# Interface mutations in an antibody Fv against a helix-turn-helix protein

The starting design was a 226-residue antibody Fv that sat across a helix and neighbouring loops of its target, a helix-turn-helix domain-containing protein from Bifidobacterium dentium. All structures and effects on binding were computed, and none was tested experimentally.

Target sequence: MEFLNKVPNRLITARELSAITGIAAGTLGNWRSTGRGPAFMKIGGGVFYDPSDVREFFLSVPKIRATWEGR

Starting design: VH: QVQLKQSGPGLVQPGGSLSITCTVSGFSLTSYGVHWVRQSPGKGLEWLGVIWGDGDTNYNTPFTSRLSINKDNSKSQVFFKMNSLQSNDTAIYYCARPYYKNSYNLDYWGQGTLVTVSA VL: DIQMTQSPVILSVSPGERVSFSCRASQSIELRLHWYQQRTNGSPRLLIKYATTLLSGIPSRFSGSGSGTDFTLSINSVESEDIADYYCQQTYDLTSTFGAGTKLELK

A model of the two together, with the target as the first chain:
């Protein structure tokens, strides 16, 4: 995943993560509410991601060839 | 201090059912998936399935018709049930926690449960 | 399913020797390859994640390399505690698969 090379070695805002990954900010927010995305932190009322959580999450997502194949 | 402890060994007659309880400590079942893997002389290590933090499940295709994984988050227990066992289902069955919440690489393993399917 | 082929079946070495384990995937799995150690009567132990990253607590004599289809686990100076079976695992697709393993034994 080439976009992971663009993850900076610092805390990442939700806006930055959306820009890096191409995933809509609203989708990232839904993932935070449902517990389905990268782990995150609330700092001073803002949402931040640790680069290690971002990398681990996206490296963990399997590739799907077809939905009928396994789910 | 992450631990997964499995219920003891089982002897199952052909056509019978297998039930294993995996009791976890040191992490929340709402945060991490719990995977099941078996190990047999014939097929080695085989991934069987997973129950995720939200209760969703994913099963390896050959087992979809006879495997059921459930859990009780408040008791920190995962329940593995497989039906219609035959002799080639003789194996050591493991529950395991992934390295990361949604991952498939398995960081912590239970001690294993030997299951023998006798004629 | 993605087939994982490990070779050789058995490695026999003397203490202090360098040893390498081979794992080959039937298609590219990028870096989604993990190595496990299993001692007699033990559960598998995750050694290396994503081809090259050692887990915390794993001795530095272990290393991993490779990408795509060909992967190698190496021990640069074998110790008696390293006697075990070693397995690779792919996590590229929804159905994770393991290699058949390589047994490490002392001469």
């Amino acid at each position: 995943m080439e976009f992971l090379n663009k993850v900076p070695n610092r805390l990442i805002t939700a806006r930055e993560l959306s820009a890096i990954t191409g995933i809509a900010a609203g989708t990232l927010g839904n993932w935070r509410s449902t517990g389905r995305g990268p782990a995150f932190m609330k700092i001073g009322g803002g949402v931040f991601y640790d680069p290690s959580d971002v990398r681990e999450f996206f490296l963990s997502v399997p590739k799907i060839r077809a939905t009928w194949e396994g789910r | 201090q992450v631990q997964l402890k499995q219920s003891g060994p089982g002897l199952v007659q052909p056509g019978g059912s297998l039930s294993i309880t995996c009791t976890v400590s040191g992490f929340s079942l709402t945060s991490y998936g719990v995977h099941w893997v078996r190990q047999s002389p014939g097929k080695g290590l085989e991934w069987l399935g997973v129950i995720w933090g939200d209760g969703d499940t994913n099963y390896n295709t050959p087992f979809t018709s006879r495997l059921s994984i459930n859990k009780d988050n408040s008791k920190s227990q995962v329940f593995f049930k497989m039906n219609s066992l035959q002799s080639n289902d003789t194996a050591i069955y493991y529950c395991a926690r992934p390295y990361y919440k949604n991952s498939y690489n398995l960081d912590y393993w239970g001690q294993g449960t030997l299951v023998t399917v006798s004629a | 399913d993605i087939q994982m082929t490990q070779s050789p079946v058995i490695l026999s070495v003397s203490p202090g020797e360098r040893v390498s384990f081979s794992c080959r995937a039937s298609q590219s799995i990028e870096l989604r390859l993990h190595w496990y150690q299993q001692r007699t009567n033990g559960s598998p132990r995750l050694l290396i994640k994503y081809a090259t990253t050692l887990l915390s607590g794993i001795p530095s004599r272990f290393s991993g390399s490779g990408s795509g289809t060909d992967f190698t686990l190496s021990i640069n100076s074998v110790e008696s505690e390293d006697i075990a079976d070693y397995y690779c695992q792919q996590t590229y697709d929804l159905t994770s698969t393991f290699g058949a393993g390589t047994k490490l034994e002392l001469k």

Residues are numbered sequentially along each chain. Antibody residues carry a VH or VL prefix, and those without one belong to the target.

CDR-H3 lay against the target helix bearing Asp53, Glu56 and Phe57 and reached the loop from Gly35 to Ala39, where VH Asp54 of CDR-H2 formed a salt bridge with Arg36. VL met the same helix at Glu56 and Leu59, then followed the target into the loop running from Val61 to Gly70.

## 1. VH p.Tyr100Arg

After VH p.Tyr100Arg, the predicted affinity was lower. In CDR-H3, the tyrosine had packed against Asp53, Glu56 and Phe57 and hydrogen-bonded to Asp53 and the Ala39 backbone. Arginine formed salt bridges with Asp53 and Glu56 but gave up Ala39 and Phe57. VH Asp54 and VH Lys101 also lost their bonds to the Gly35–Gly37 stretch. Charge pairing and some new VL packing apparently could not repay these losses.

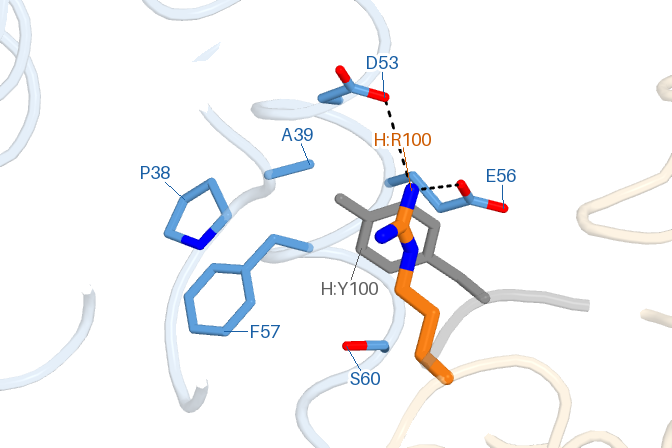
VH p.Tyr100Arg, with the old side chain in gray, the new one in orange, and target residues including Ala39, Asp53, Glu56 and Phe57 in blue. Each close-up shows one of several predicted models, with close polar atoms joined by dashes; only those that persist from model to model count as bonds in the text.

## 2. VH p.Asn102Ile

VH p.Asn102Ile was predicted to destabilize the complex greatly. The CDR-H3 asparagine had rested against Phe57. Isoleucine kept that contact and added Arg71, while VH Lys101 lost its hydrogen bond to Gly35. These small changes hardly explained so large a penalty, although a branched, nonpolar side chain may have fitted the loop poorly.

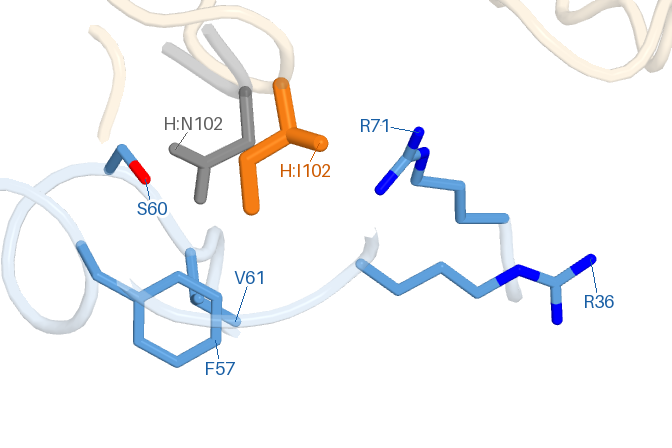
VH p.Asn102Ile near target Phe57, Ser60 and Arg71.

## 3. VL p.Arg32Gly

The design carrying VL p.Arg32Gly was expected to bind far less tightly than the working design, still the starting sequence. This CDR-L1 arginine had hydrogen-bonded to the Val61 backbone, despite lying near the like charge of Lys63. Glycine has no side chain to make that bond, but the complex could not be modelled reliably, so the cause remained uncertain.

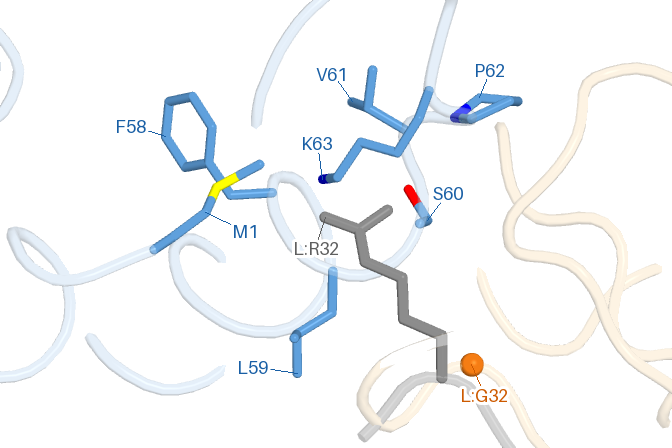
VL p.Arg32Gly near target Leu59, Val61 and Lys63.

## 4. VL p.Lys49Gly

The VL p.Lys49Gly variant was predicted to bind much worse. Although a framework residue, the lysine had formed a salt bridge with Glu56 on the target helix. No dependable binding arrangement emerged for glycine. Removing the positive partner of this acidic residue was a plausible cause of the decline.

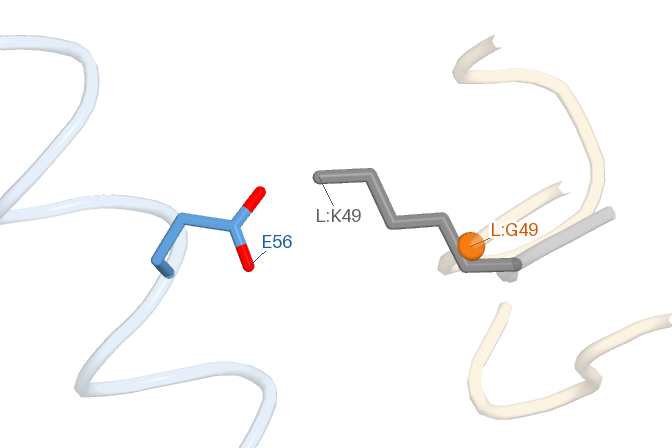
VL p.Lys49Gly beside target Glu56.

## 5. VL p.Tyr50Trp

With VL p.Tyr50Trp in place, predicted binding was stronger than for the working design. The CDR-L2 tyrosine had packed against Leu59 alone, whereas tryptophan covered Glu56, Leu59 and Ser60 and hydrogen-bonded to Glu56. The indole probably suited this partly polar helix surface by combining a broad ring with a hydrogen-bond donor. The mutation was carried forward.

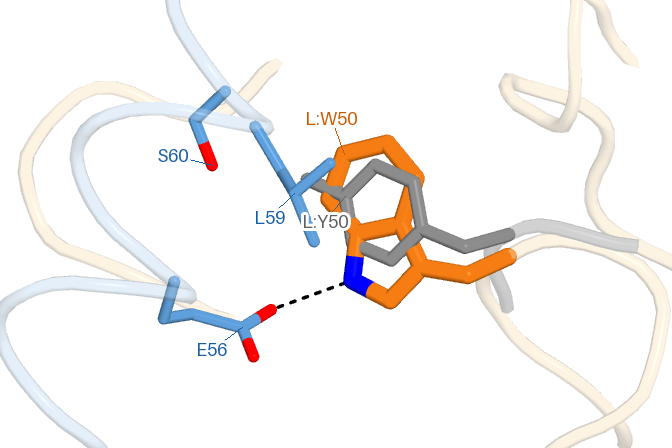
VL p.Tyr50Trp beside target Glu56, Leu59 and Ser60.

## 6. VH p.Trp52Tyr

After VH p.Trp52Tyr, the computed affinity was much lower. In the working design this CDR-H2 tryptophan lay against Arg71, and tyrosine did likewise. However, VH Tyr100 lost its hold on Asp53 and VH Asn102 its hydrogen bond to the Phe57 backbone, while VL Asp93 gained a salt bridge with Arg65. The larger ring may have helped to position CDR-H3.

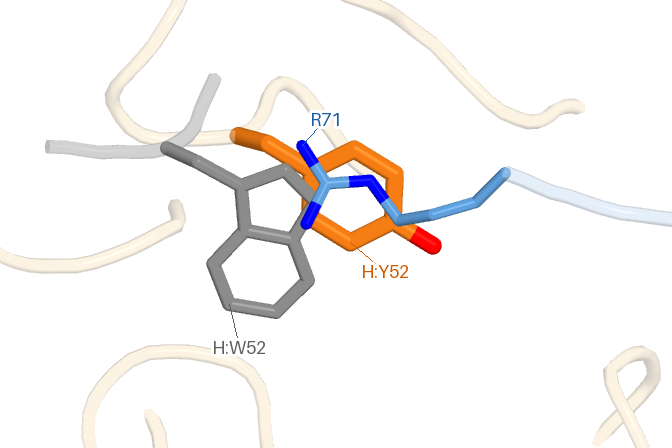
VH p.Trp52Tyr beside target Arg71.

## 7. VH p.Asn102Asp

VH p.Asn102Asp strongly destabilized the modelled complex. Asparagine had packed against Phe57 and hydrogen-bonded to its backbone, but aspartate merely grazed Ser60. The VH Tyr100 bond to Asp53 also disappeared, along with packing on Pro62 by VH Tyr104 and on Ile64 by VL Leu94. Like isoleucine, aspartate lacks a side-chain donor, which suggested that the neutral amide mattered.

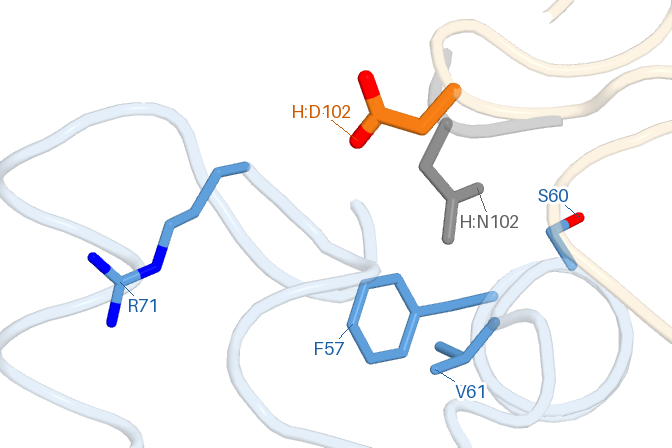
VH p.Asn102Asp near target Phe57, Ser60 and Val61.

## 8. VH p.Tyr104Asp

The design carrying VH p.Tyr104Asp was predicted to bind far less tightly than the working design. This CDR-H3 tyrosine had rested on Pro62, a common pairing of aromatic and proline rings. A short, charged aspartate was unlikely to replace that surface, although the model was too uncertain to show its contacts.

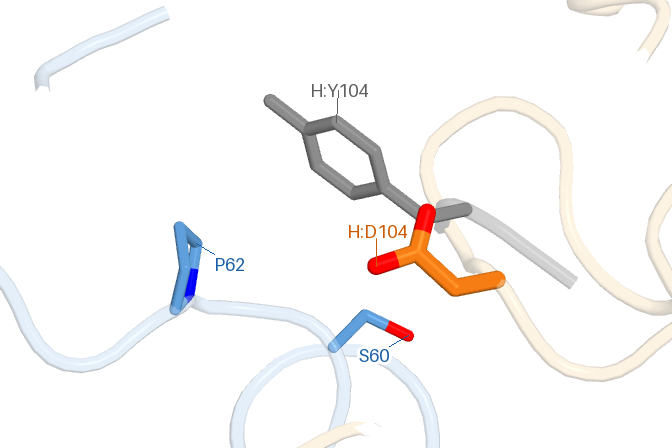
VH p.Tyr104Asp beside target Ser60 and Pro62.

## 9. VH p.Tyr100His

The VH p.Tyr100His variant was expected to bind much worse. Histidine only brushed Gly37, Glu56, Phe57 and Ser60, without the tyrosine's bonds to Ala39 and Asp53. VH Lys101 and VH Asn102 lost their hydrogen bonds to the target backbone, though VH Ser103 settled against Ser60. The smaller ring seemed unable to span the site.

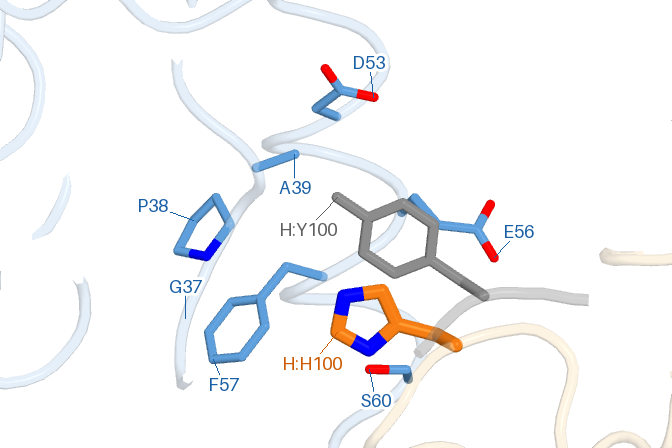
VH p.Tyr100His near target Gly37, Asp53, Glu56 and Phe57.

## 10. VL p.Tyr92Gln

With VL p.Tyr92Gln in place, predicted binding was about the same, and the working design was retained. Glutamine preserved this CDR-L3 position's backbone-to-backbone hydrogen bond with Lys63. The ring's packing on Lys63 was lost, as was the VL Arg32 bond to Val61. The position therefore appeared to contribute mainly through its backbone.

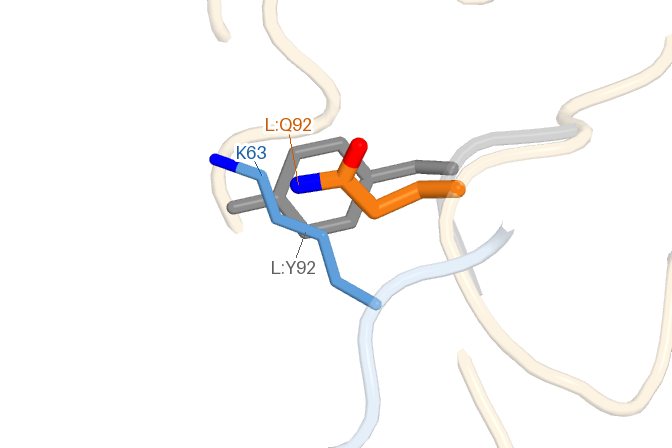
VL p.Tyr92Gln beside target Lys63.

## 11. VL p.Leu94Met

After VL p.Leu94Met, the predicted affinity was essentially unchanged. The CDR-L3 leucine had contacted Pro62, Ile64, Glu69 and Gly70. Methionine kept Pro62 and Ile64 and exchanged the others for Arg71. Either hydrophobic side chain seemed able to cover this nonpolar patch, and the mutation was not carried forward.

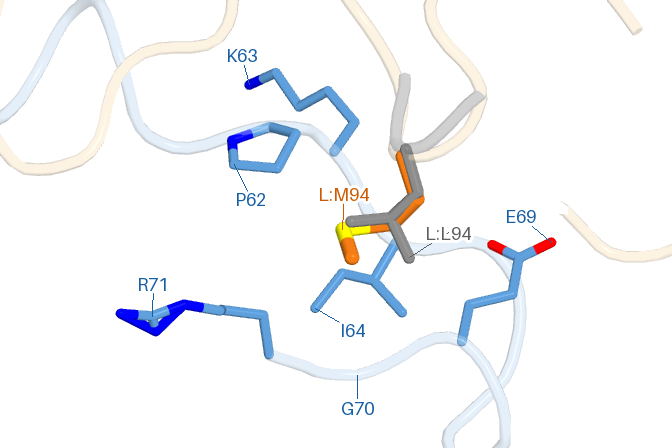
VL p.Leu94Met near target Pro62, Ile64, Gly70 and Arg71.

## 12. VH p.Tyr100Trp

VH p.Tyr100Trp was computed to destabilize the complex severely. Of the tyrosine's partners, tryptophan retained only Glu56. VH Lys101 lost its bond to Gly37 and VH Asn102 came away from Phe57, although VL Asp93 gained a salt bridge with Arg65. The bulkier ring probably could not reproduce the fit of tyrosine or the placement of its hydroxyl.

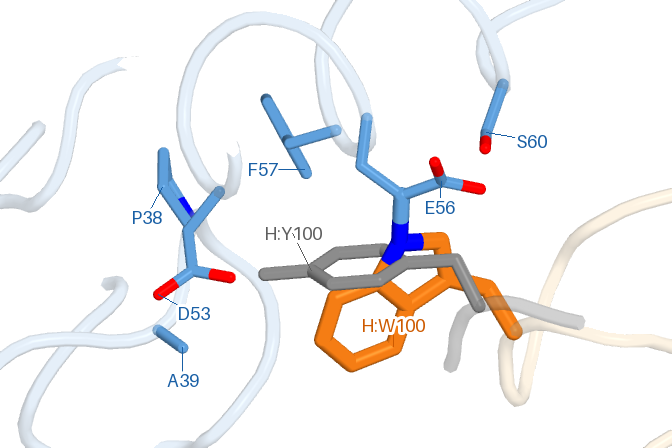
VH p.Tyr100Trp near target Ala39, Asp53, Glu56 and Phe57.

## 13. VH p.Trp52Ile

The design carrying VH p.Trp52Ile was expected to bind far less tightly than the working design. Isoleucine gave up the packing against Arg71 and found no lasting partner. VH Asp54 lost its salt bridge with Arg36 and VH Tyr100 its bonds to Ala39 and Asp53, while VL Arg32 gained packing on Lys63. As with tyrosine, the effects spread, suggesting that tryptophan supported the surrounding loops.

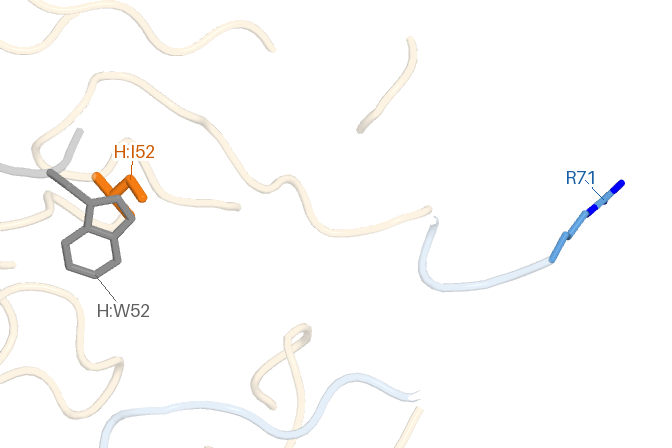
VH p.Trp52Ile beside target Arg71.

## 14. VL p.Arg32Leu

The VL p.Arg32Leu variant was predicted to bind much worse. In the working design, arginine hydrogen-bonded to the backbones of Leu59 and Val61, whereas leucine simply leaned on Leu59. VH Tyr100 also lost its bond to Asp53, and VL Trp50 its packing on Ser60. Together with the glycine result, this implied that arginine's hydrogen bonds outweighed any repulsion from Lys63.

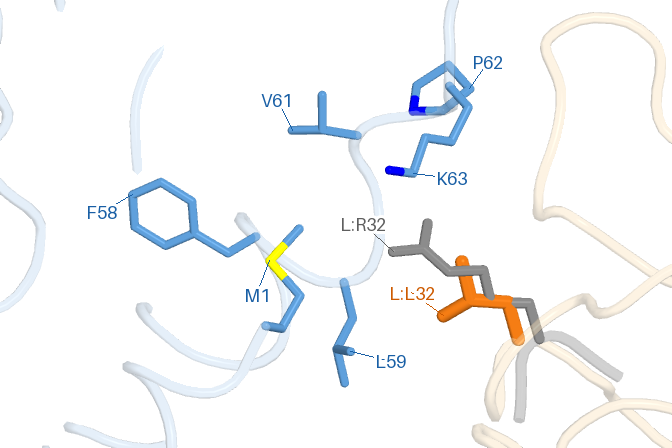
VL p.Arg32Leu near target Leu59, Val61 and Lys63.

## 15. VH p.Tyr100Phe

With VH p.Tyr100Phe in place, modelled binding was far weaker than for the working design. Phenylalanine still packed against Glu56 and Phe57 but lost Ala39 and Asp53. VH Asn102 no longer hydrogen-bonded to Phe57, while VH Ser103 gained packing on Ser60. Because only the hydroxyl had been removed, this design pointed most directly to that group as an anchor for CDR-H3.

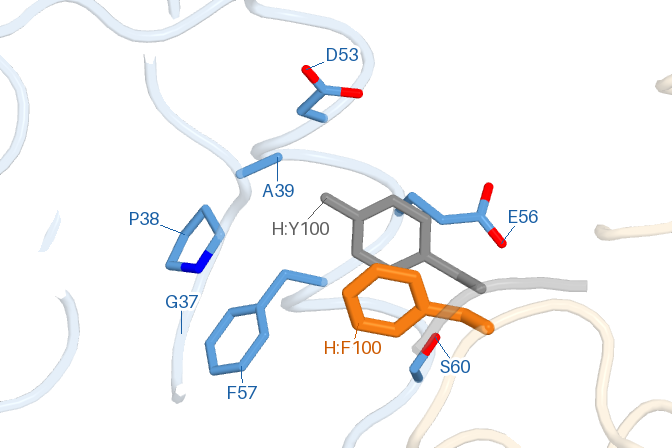
VH p.Tyr100Phe near target Ala39, Asp53, Glu56 and Phe57.

## 16. VL p.Asp93Met

After VL p.Asp93Met, the predicted affinity was higher. The CDR-L3 aspartate had only skimmed Pro62 and Lys63, whereas methionine packed against Lys63 and Arg65. Its flexible, nonpolar side chain probably suited the aliphatic stems of these basic residues. Elsewhere, VH Tyr59 gained a backbone-to-backbone hydrogen bond with Gly70 and joined VH Thr64 in new packing against Arg71. The mutation entered the working design.

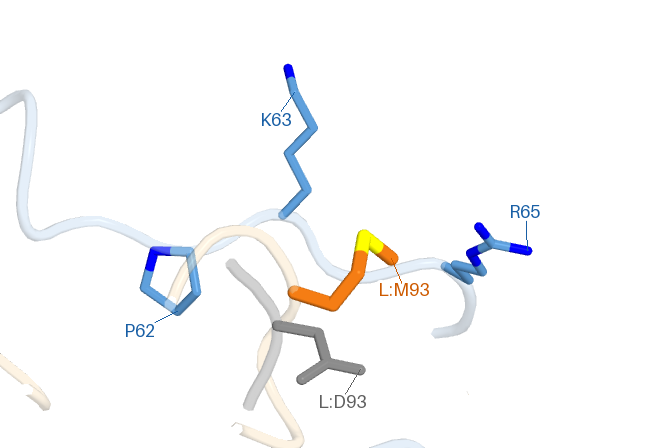
VL p.Asp93Met beside target Pro62, Lys63 and Arg65.

## 17. VH p.Ser103Val

VH p.Ser103Val was predicted to destabilize the complex greatly. The CDR-H3 serine had made only glancing contact with Ser60, and the valine design could not be placed on the target with confidence. The contacts did not explain the result; the loop may have needed a small or polar residue here.

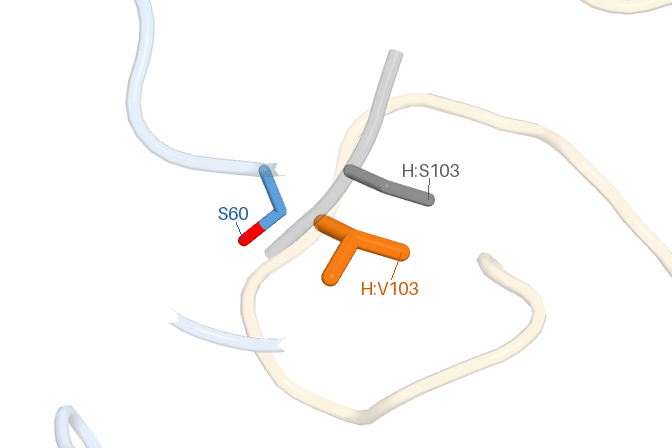
VH p.Ser103Val beside target Ser60.

## 18. VH p.Lys101Glu

The design carrying VH p.Lys101Glu was expected to bind less tightly than the working design. The CDR-H3 lysine had hydrogen-bonded to the backbones of Gly35 and Gly37 and packed against the latter. Glutamate made no persistent contact, and VH Tyr59 and VH Thr64 lost their packing on Arg71. A carboxylate cannot donate hydrogen bonds to backbone carbonyls, which probably accounted for the decline.

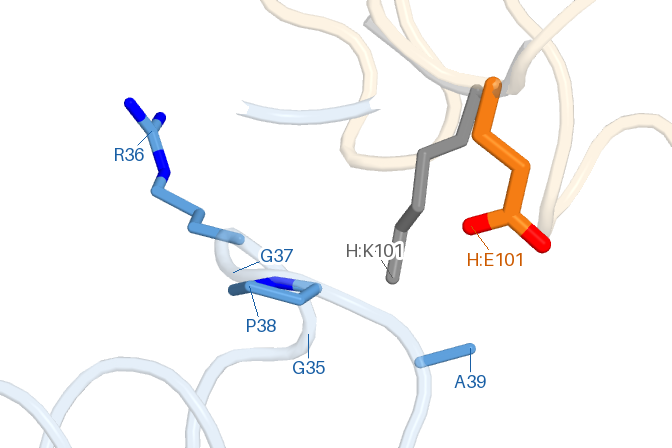
VH p.Lys101Glu near target Gly35, Arg36 and Gly37.

## The final design and the target's preferences

The best design combined VL p.Tyr50Trp with VL p.Asp93Met. It was predicted to bind far better than the starting design, and its interface was modelled with confidence.

Final design: VH: QVQLKQSGPGLVQPGGSLSITCTVSGFSLTSYGVHWVRQSPGKGLEWLGVIWGDGDTNYNTPFTSRLSINKDNSKSQVFFKMNSLQSNDTAIYYCARPYYKNSYNLDYWGQGTLVTVSA VL: DIQMTQSPVILSVSPGERVSFSCRASQSIELRLHWYQQRTNGSPRLLIKWATTLLSGIPSRFSGSGSGTDFTLSINSVESEDIADYYCQQTYMLTSTFGAGTKLELK

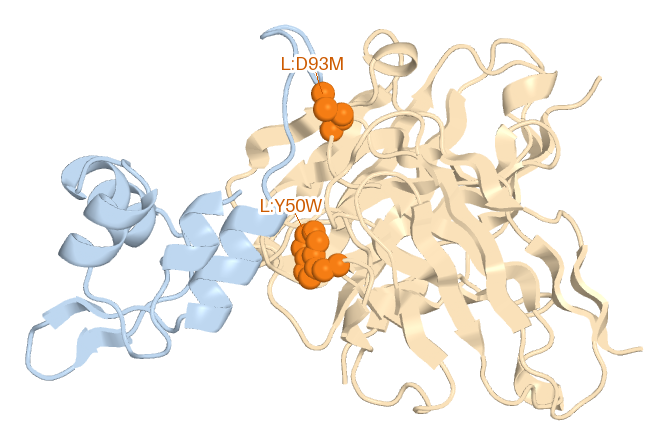
The final complex, with the target in pale blue, the binder in pale orange, and VL Trp50 and VL Met93 as orange spheres.

The predictions favoured an interface centred on CDR-H3, with tyrosine at VH 100 linking Ala39 to Asp53, lysine at VH 101 reaching the glycine-rich loop, a neutral amide at VH 102 beside Phe57, and tyrosine at VH 104 over Pro62. Tryptophan at VH 52 and serine at VH 103 appeared to support this arrangement. In VL, they favoured arginine at 32 for the target backbone, lysine at 49 for Glu56, and broader packing from tryptophan at 50 and methionine at 93. VL 92 tolerated glutamine, and VL 94 accepted leucine or methionine.

The predictions disfavoured removing the basic side chains at VL 32 and 49, placing acidic residues at VH 101, 102 or 104, and introducing branched nonpolar ones at VH 102 or 103. Even aromatic replacements fared poorly at VH 52 and 100. The computed gains came from enlarging lightly engaged VL side chains while preserving the existing hydrogen bonds and salt bridges.